# Mutating a nanobody against a Dreissena polymorpha NTR domain

The site posed a mixed chemical problem: its strands offered nonpolar side chains beside asparagines, whose amides need hydrogen-bond partners when buried, while arginines and lysines added positive charge. The target was an NTR domain-containing protein from Dreissena polymorpha, and the binder was a 121-residue nanobody. All structures and effects were computed, not measured, with each outcome obtained by comparing predicted interfaces.

Target sequence: MNIANVLLALSAGFFWYGEACRCGIVEERDRYCRAEWAMIGNVVSSTVVGNERIYTVIVRLSLKGNTGYAPVQVYTPTEGSVCGVTLDVNKNYLLAGSYLEKRLHLGLCSIAREMTRKEVYIYSPPYC

Starting nanobody: QVQLVESGGGLVQAGGSLRLSCAASGFTSNNLNWRWYRQAPGKEREWVAAIYSDNGSTYYADSVKGRFTISRDNAKNTVYLQMNSLKPEDTAVYYCNVEDDSDLDSDDGYWGQGTQVTVSA

A model of the two together, with the target as the first chain:
Amino acid sequence: MNIANVLLALSAGFFWYGEACRCGIVEERDRYCRAEWAMIGNVVSSTVVGNERIYTVIVRLSLKGNTGYAPVQVYTPTEGSVCGVTLDVNKNYLLAGSYLEKRLHLGLCSIAREMTRKEVYIYSPPYC
Amino acid sequence: QVQLVESGGGLVQAGGSLRLSCAASGFTSNNLNWRWYRQAPGKEREWVAAIYSDNGSTYYADSVKGRFTISRDNAKNTVYLQMNSLKPEDTAVYYCNVEDDSDLDSDDGYWGQGTQVTVSA
């Protein structure tokens, strides 16, 4: 493993452990390009099972990766455990995250941006 | 002024059927996204079904899939929820939610006041 890979790993770890759930990757383009999946979705419900929050999301537009077809389950840690993502029910979002145990997962450095109808209409994903 | 009126609730025995209606007034568009939610006493409001304006796509929560059918009548600006094979756990106040898909500047939906459904064992 080269020095650049080690420095990148340490930077990610530093932000997770040393700051109040702040991602060091600031630009949305960079977060999008790192994500394994992305969608525009309408969040219709939320439930908590153990230490996970599970959102039911209707996929309005699949942008990247395998998001499935609506409705799907999107997982995040609860707010009180490990920097989970909070979404409002009955809202549209740009969502982008990783797979964890083959599930759609939102965590630190994920994208979870509420979108108006106008923003959804004009949205164009970045090139990577 | 926009108004949503739910109707069709009532008392029914398990295994029975009800049809809920949600009539909307004050909208000038047929591009409405409709959703049904329900709330049982002491529980959070949960999503039940949706019908979207794009091509009439319908979606259902797992707990009701195969038993409930959402449909709409655009001429009457009304959405329906046909509820078959009802179970006691379907007991709740059912709420209609409407979003105008053609209004690019609005995120907010409108909510009705709800209709009670009670399913006895």
């Amino acid at each position: 493993m080269n020095i650049a890979n080690v420095l990148l790993a340490l930077s990610a770890g530093f932000f997770w452990y040393g700051e109040a759930c702040r991602c060091g990757i600031v630009e949305e383009r960079d977060r999008y390009c790192r994500a394994e999946w992305a969608m525009i979705g309408n969040v219709v419900s939320s439930t908590v099972v153990g230490n996970e929050r599970i959102y039911t999301v209707i996929v309005r537009l699949s942008l990247k990766g395998n998001t499935g077809y609506a409705p799907v389950q999107v997982y995040t840690p609860t707010e009180g455990s490990v920097c989970g993502v909070t979404l409002d029910v009955n809202k549209n979002y740009l969502l982008a995250g990783s797979y964890l145990e083959k599930r759609l997962h939102l965590g630190l450095c994920s994208i979870a941006r509420e979108m108006t109808r106008k923003e959804v209409y004009i949205y164009s994903p970045p090139y990577c | 002024q926009v108004q949503l009126v739910e109707s069709g609730g009532g008392l029914v025995q398990a295994g029975g059927s009800l049809r809920l209606s949600c009539a909307a007034s004050g909208f000038t568009s047929n591009n409405l996204n409709w959703r049904w939610y329900r709330q049982a006493p002491g529980k959070e409001r949960e999503w039940v079904a949706a019908i979207y304006s794009d091509n009439g796509s319908t979606y259902y929560a797992d707990s009701v899939k195969g038993r409930f059918t959402i449909s709409r009548d655009n001429a009457k600006n009304t959405v329906y929820l046909q509820m078959n094979s009802l179970k006691p756990e379907d007991t709740a106040v059912y709420y209609c939610n409407v979003e105008d898909d053609s209004d690019l500047d609005s995120d907010d939906g409108y909510w009705g006041q709800g209709t009670q459904v009670t399913v006895s064992a």

Numbering ran sequentially along each chain, without an antibody scheme. Initially, binder W47, Y52 and Y59 surrounded target I58, binder R35 hydrogen-bonded to target N42 and N90, and CDR3 reached the target helix bearing R117. Each mutant was made from the running best, and every mutation refers to the binder.

## Y52R

Set against the running best, Y52R was predicted to bind far more weakly. In CDR2, Y52 had hydrogen-bonded to target N42 and rested against I58 and R60. The mutant could not be placed reliably, plausibly because arginine removed the ring and brought positive charge near target R60.

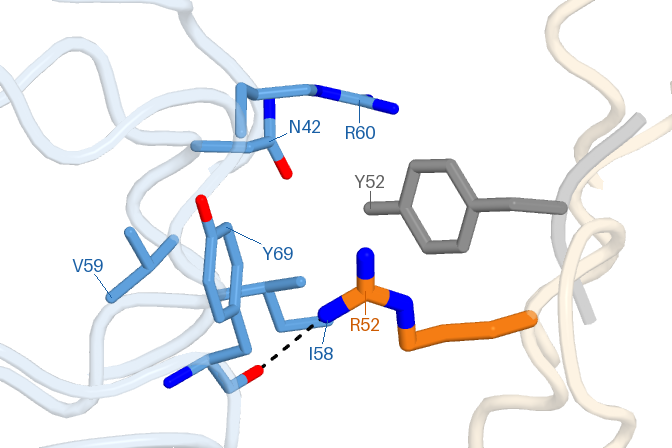
Y52R is shown near target N42, I58 and R60, with the old side chain gray, the new one orange and target residues blue. Each close-up shows one of several predicted models, with close polar atoms joined by dashes; the text counts only contacts that most of the models share.

## Y59F

Y59F was classed as preserving predicted affinity and was not kept. Both rings at this CDR2 position lay against target I58 and A70, suggesting that the hydroxyl contributed little in this background.

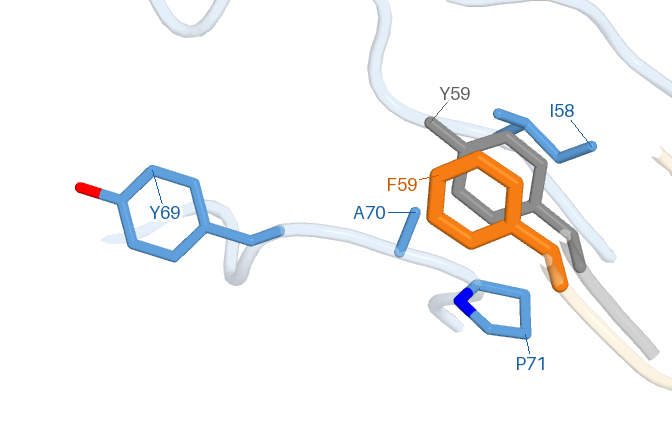
Y59F is shown with target I58, Y69, A70 and P71.

## D54P

D54P looked neutral in the prediction and was set aside. Neither aspartate nor proline at this CDR2 position made lasting contact with the target.

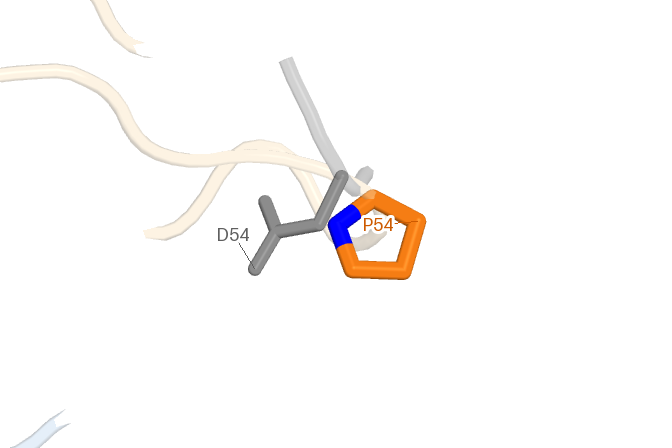
D54P is shown, with no target residue close enough to draw.

## L104F and D105W

Carrying L104F and D105W in CDR3, the binder formed a weaker predicted interaction than the running best. L104 had lain against target R117, K118 and Y121 and shared a backbone hydrogen bond with K118, whereas D105 had no persistent contact. The mutant's placement was uncertain, and neither mutation could be singled out.

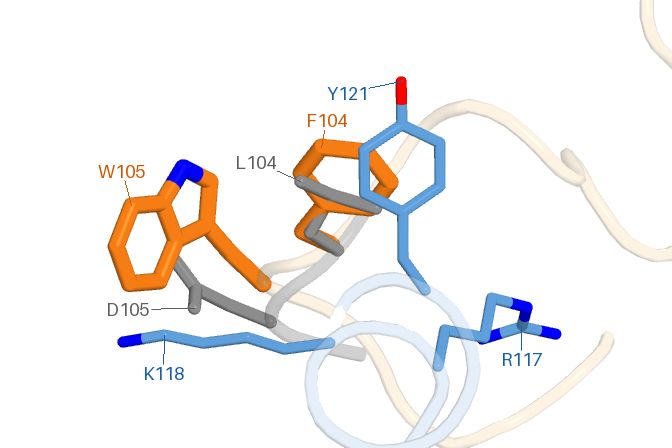
L104F and D105W are shown with target R117, K118 and Y121.

## L104F and G109V

The L104F/G109V mutant showed superior predicted binding and became the running best. Its CDR3 contacts did not explain why: F104 only grazed target K118, and V109 brushed target N90, where glycine had made no steady contact. Elsewhere, binder Y37 gained a hydrogen bond to target N90 and binder D54 a salt bridge to target R60, while binder D108 lost its bridge to target K91. Credit belonged to the pair, although the gain suggested that F104 alone had not caused the preceding loss.

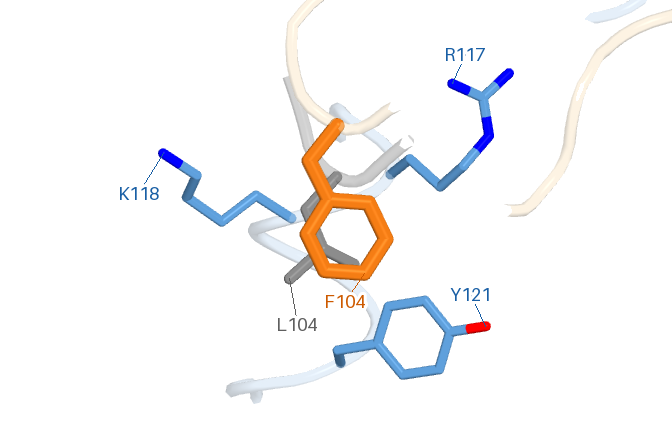
L104F is shown with target R117, K118 and Y121.

## N97S and E99I

The CDR3 pair N97S/E99I was classed as sharply lowering predicted affinity. N97 had only skimmed target N90, and E99 had no steady partner in this background. No dependable pose emerged, and those sparse contacts did not explain the loss.

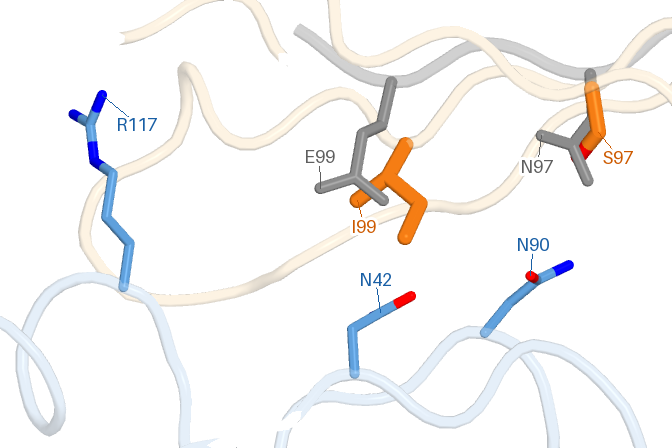
N97S and E99I are shown with target N42, N90 and R117.

## A50T

A50T looked like an even trade in the prediction and was not retained. The larger CDR2 side chain turned a marginal contact with target I58 into a fuller one, but binder Y52 lost its hydrogen bond to target N42, perhaps cancelling the benefit.

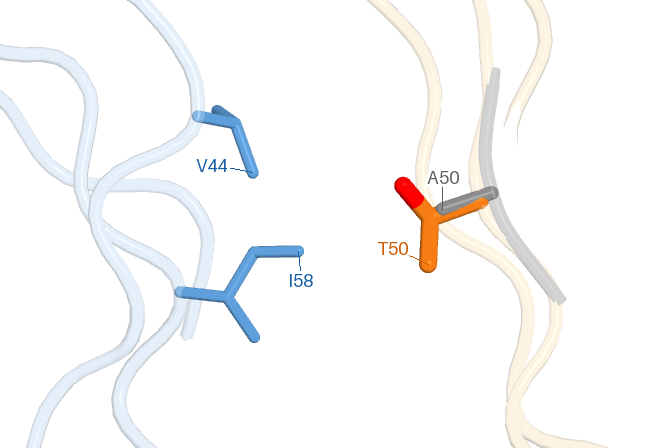
A50T is shown with target V44 and I58, with the old binder overlaid on the new pose.

## Y59F with F104 and V109 in place

With Y59F, the binder formed a stronger predicted interaction, and this mutant became the running best. Tyrosine had contacted only target I58 here, whereas phenylalanine also reached A70 and P71. Binder E99 and D100 engaged target R117, and binder D101 moved its salt bridge from R117 to target R60, replacing that of binder D54. The less polar ring apparently suited this nonpolar patch, but its earlier neutrality indicated that the benefit depended on the background.

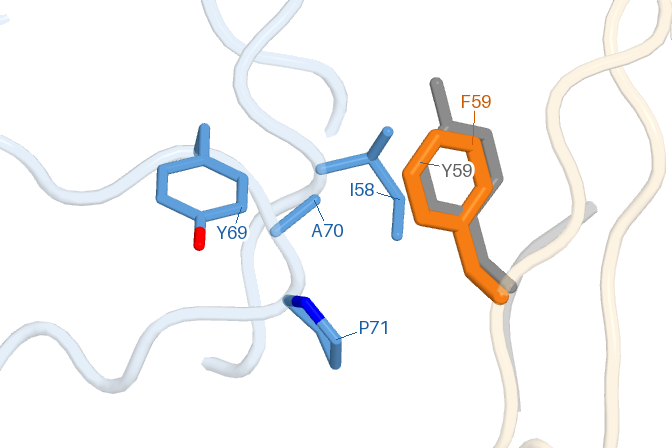
Y59F is shown with target I58, Y69, A70 and P71.

## R35S and S106Y

Compared with the running best, R35S/S106Y had far inferior predicted binding. R35 in CDR1 had hydrogen-bonded to target N42, and the backbone of S106 in CDR3 to target R117. The mutant lacked a credible pose, which could have reflected shortening the first side chain, enlarging the second, or both.

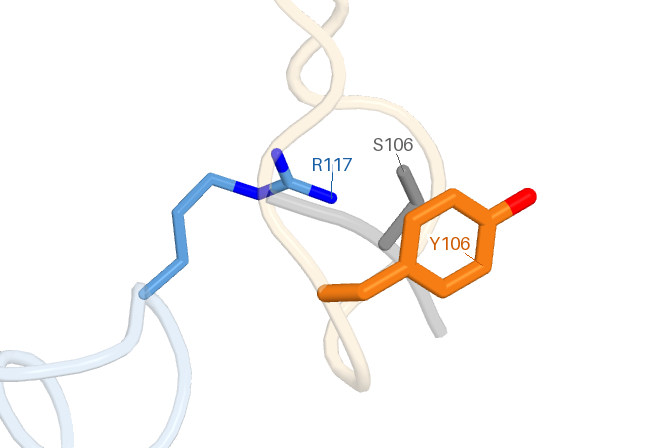
S106Y is shown with target R117.

## R35Q and F59Y

R35Q/F59Y was classed as strongly reducing predicted affinity. Q35 kept the hydrogen bond to target N42, while Y59 retained target I58 and A70 but lost P71. Binder D54 displaced D101 as the partner of target R60, and binder E99 and D107 lost interactions with target R117. The drop exceeded the earlier Y59F gain, suggesting, without isolating the effect, that glutamine could not replace arginine.

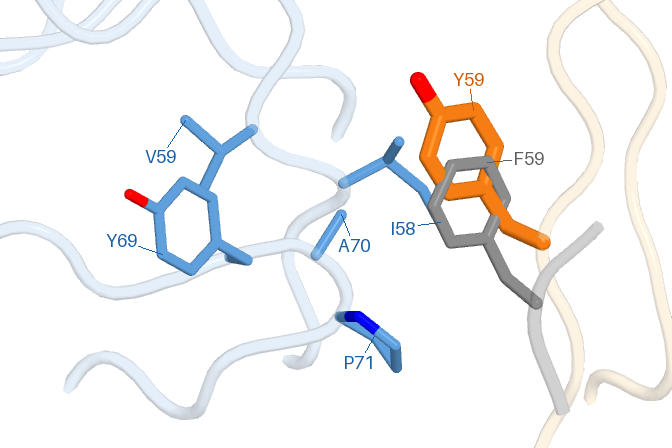
F59Y is shown with target I58, A70 and P71.

## S106G and D108E

S106G/D108E looked like a step backward in the prediction. Both CDR3 positions lost their backbone hydrogen bonds to target R117. Binder E99 also left R117, and binder D107 lost its hold on target T116 and R117 while approaching the like charge of target E114. The pair may have altered the loop's shape.

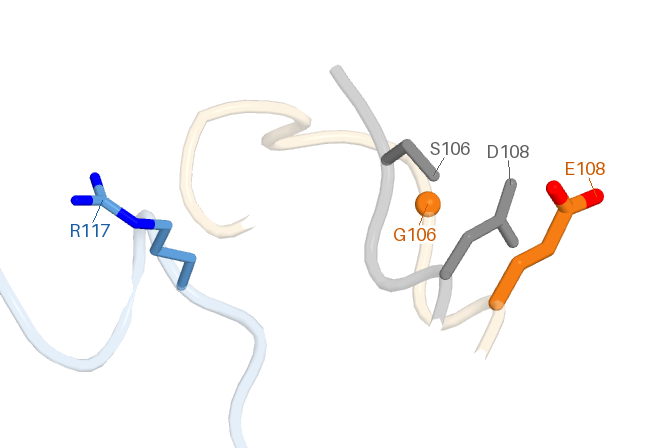
S106G and D108E are shown with target R117.

## D103Y

Carrying D103Y, the binder had a weaker predicted interaction than the running best. Either side chain at this CDR3 position made only glancing contact with target R117. Binder D101 engaged that arginine closely, but binder E99, F104 and D107 each lost an interaction with it, suggesting an indirect cost through loop rearrangement.

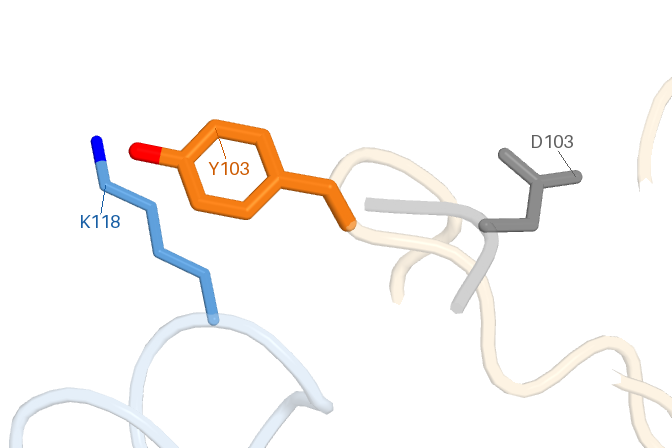
D103Y is shown with target K118.

## E99M

Set against the running best, E99M was predicted to bind much more weakly. E99 now lay against target R117 and formed a salt bridge with it, which methionine could not do. The mutant had no reliable placement. Together with the earlier isoleucine-containing pair, this suggested that a hydrophobic residue suited position 99 poorly.

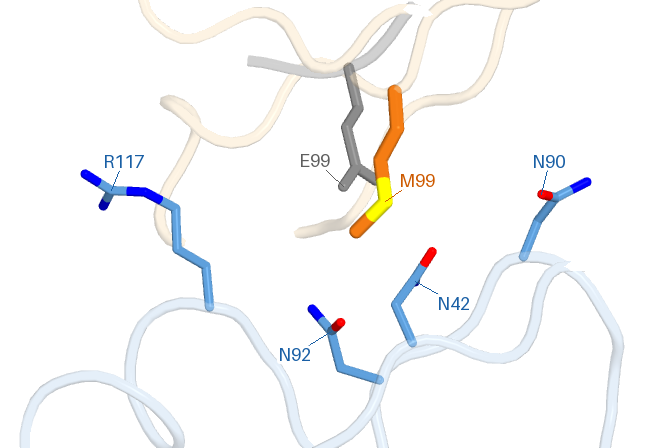
E99M is shown with target N42, N90, N92 and R117.

## E99D

E99D was classed as enhancing predicted affinity and became the running best. The shorter acid gave up the salt bridge and only brushed target R117, as binder D107 also lost its bridge to that residue. Meanwhile, binder D54 regained target R60, and the backbone of binder D103 bonded to R117. Negative charge at position 99 therefore seemed more useful than the direct bridge, though the contacts did not fully explain the gain.

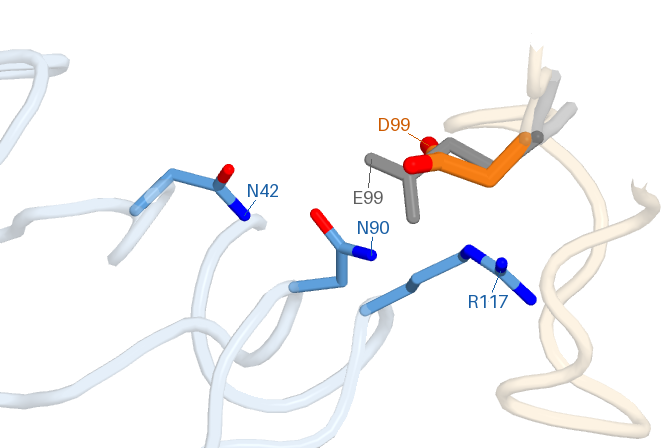
E99D is shown with target N42, N90 and R117.

## Y52F

Y52F looked like a large setback in the prediction. The ring still lay against target N42, I58 and R60, but the hydrogen bond to N42 disappeared. Binder D99 gained a salt bridge to target R117, while binder D103 lost its backbone bond there. Removing the hydroxyl probably left the N42 amide covered but less well satisfied.

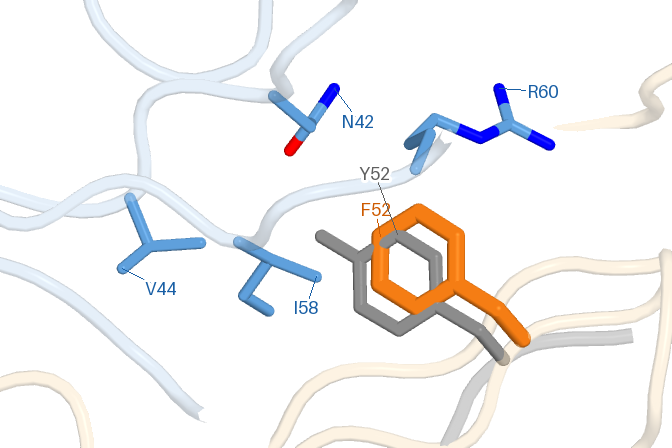
Y52F is shown with target N42, V44, I58 and R60.

## The final design and the target's preferences

The overall best carried Y59F, E99D, L104F and G109V. Its interface was confidently modelled, and its predicted binding far exceeded that of the start.

Final nanobody: QVQLVESGGGLVQAGGSLRLSCAASGFTSNNLNWRWYRQAPGKEREWVAAIYSDNGSTFYADSVKGRFTISRDNAKNTVYLQMNSLKPEDTAVYYCNVDDDSDFDSDDVYWGQGTQVTVSA

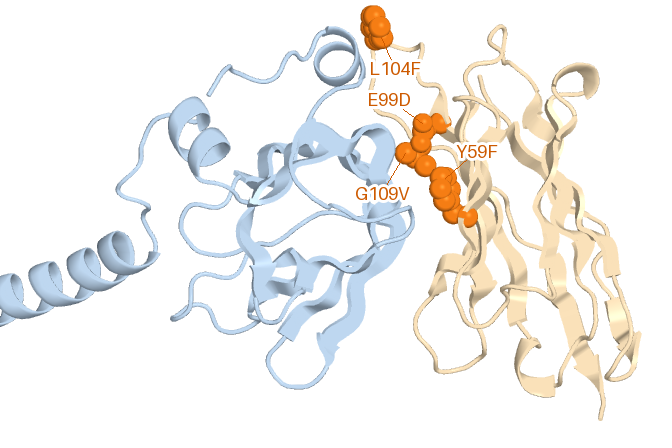
The final complex is shown with the target pale blue, the binder pale orange and side chains differing from the start as orange spheres.

The predictions favored aromatic cover around target I58, with polarity matched to each neighbour. Binder position 52 needed tyrosine, whose hydroxyl could pair with target N42, while position 59 came to prefer phenylalanine beside target A70 and P71. Binder R35 was best left facing target N42 and N90, although it was only changed in pairs. Framework Y37 and W47, never mutated, supplied hydrogen bonds and nonpolar contact around target V44.

Toward the basic residues, the predictions favored acids: binder D54 and D101 paired with target R60, and aspartate was the best residue tried at position 99. CDR3 held target R117 largely through backbone hydrogen bonds, with binder F104 lying against target R117, K118 and Y121. The changes to avoid were arginine or phenylalanine at binder position 52, hydrophobic residues at 99, tyrosine at 103, and mutations that loosened the hold of residues 106 to 108 on the target.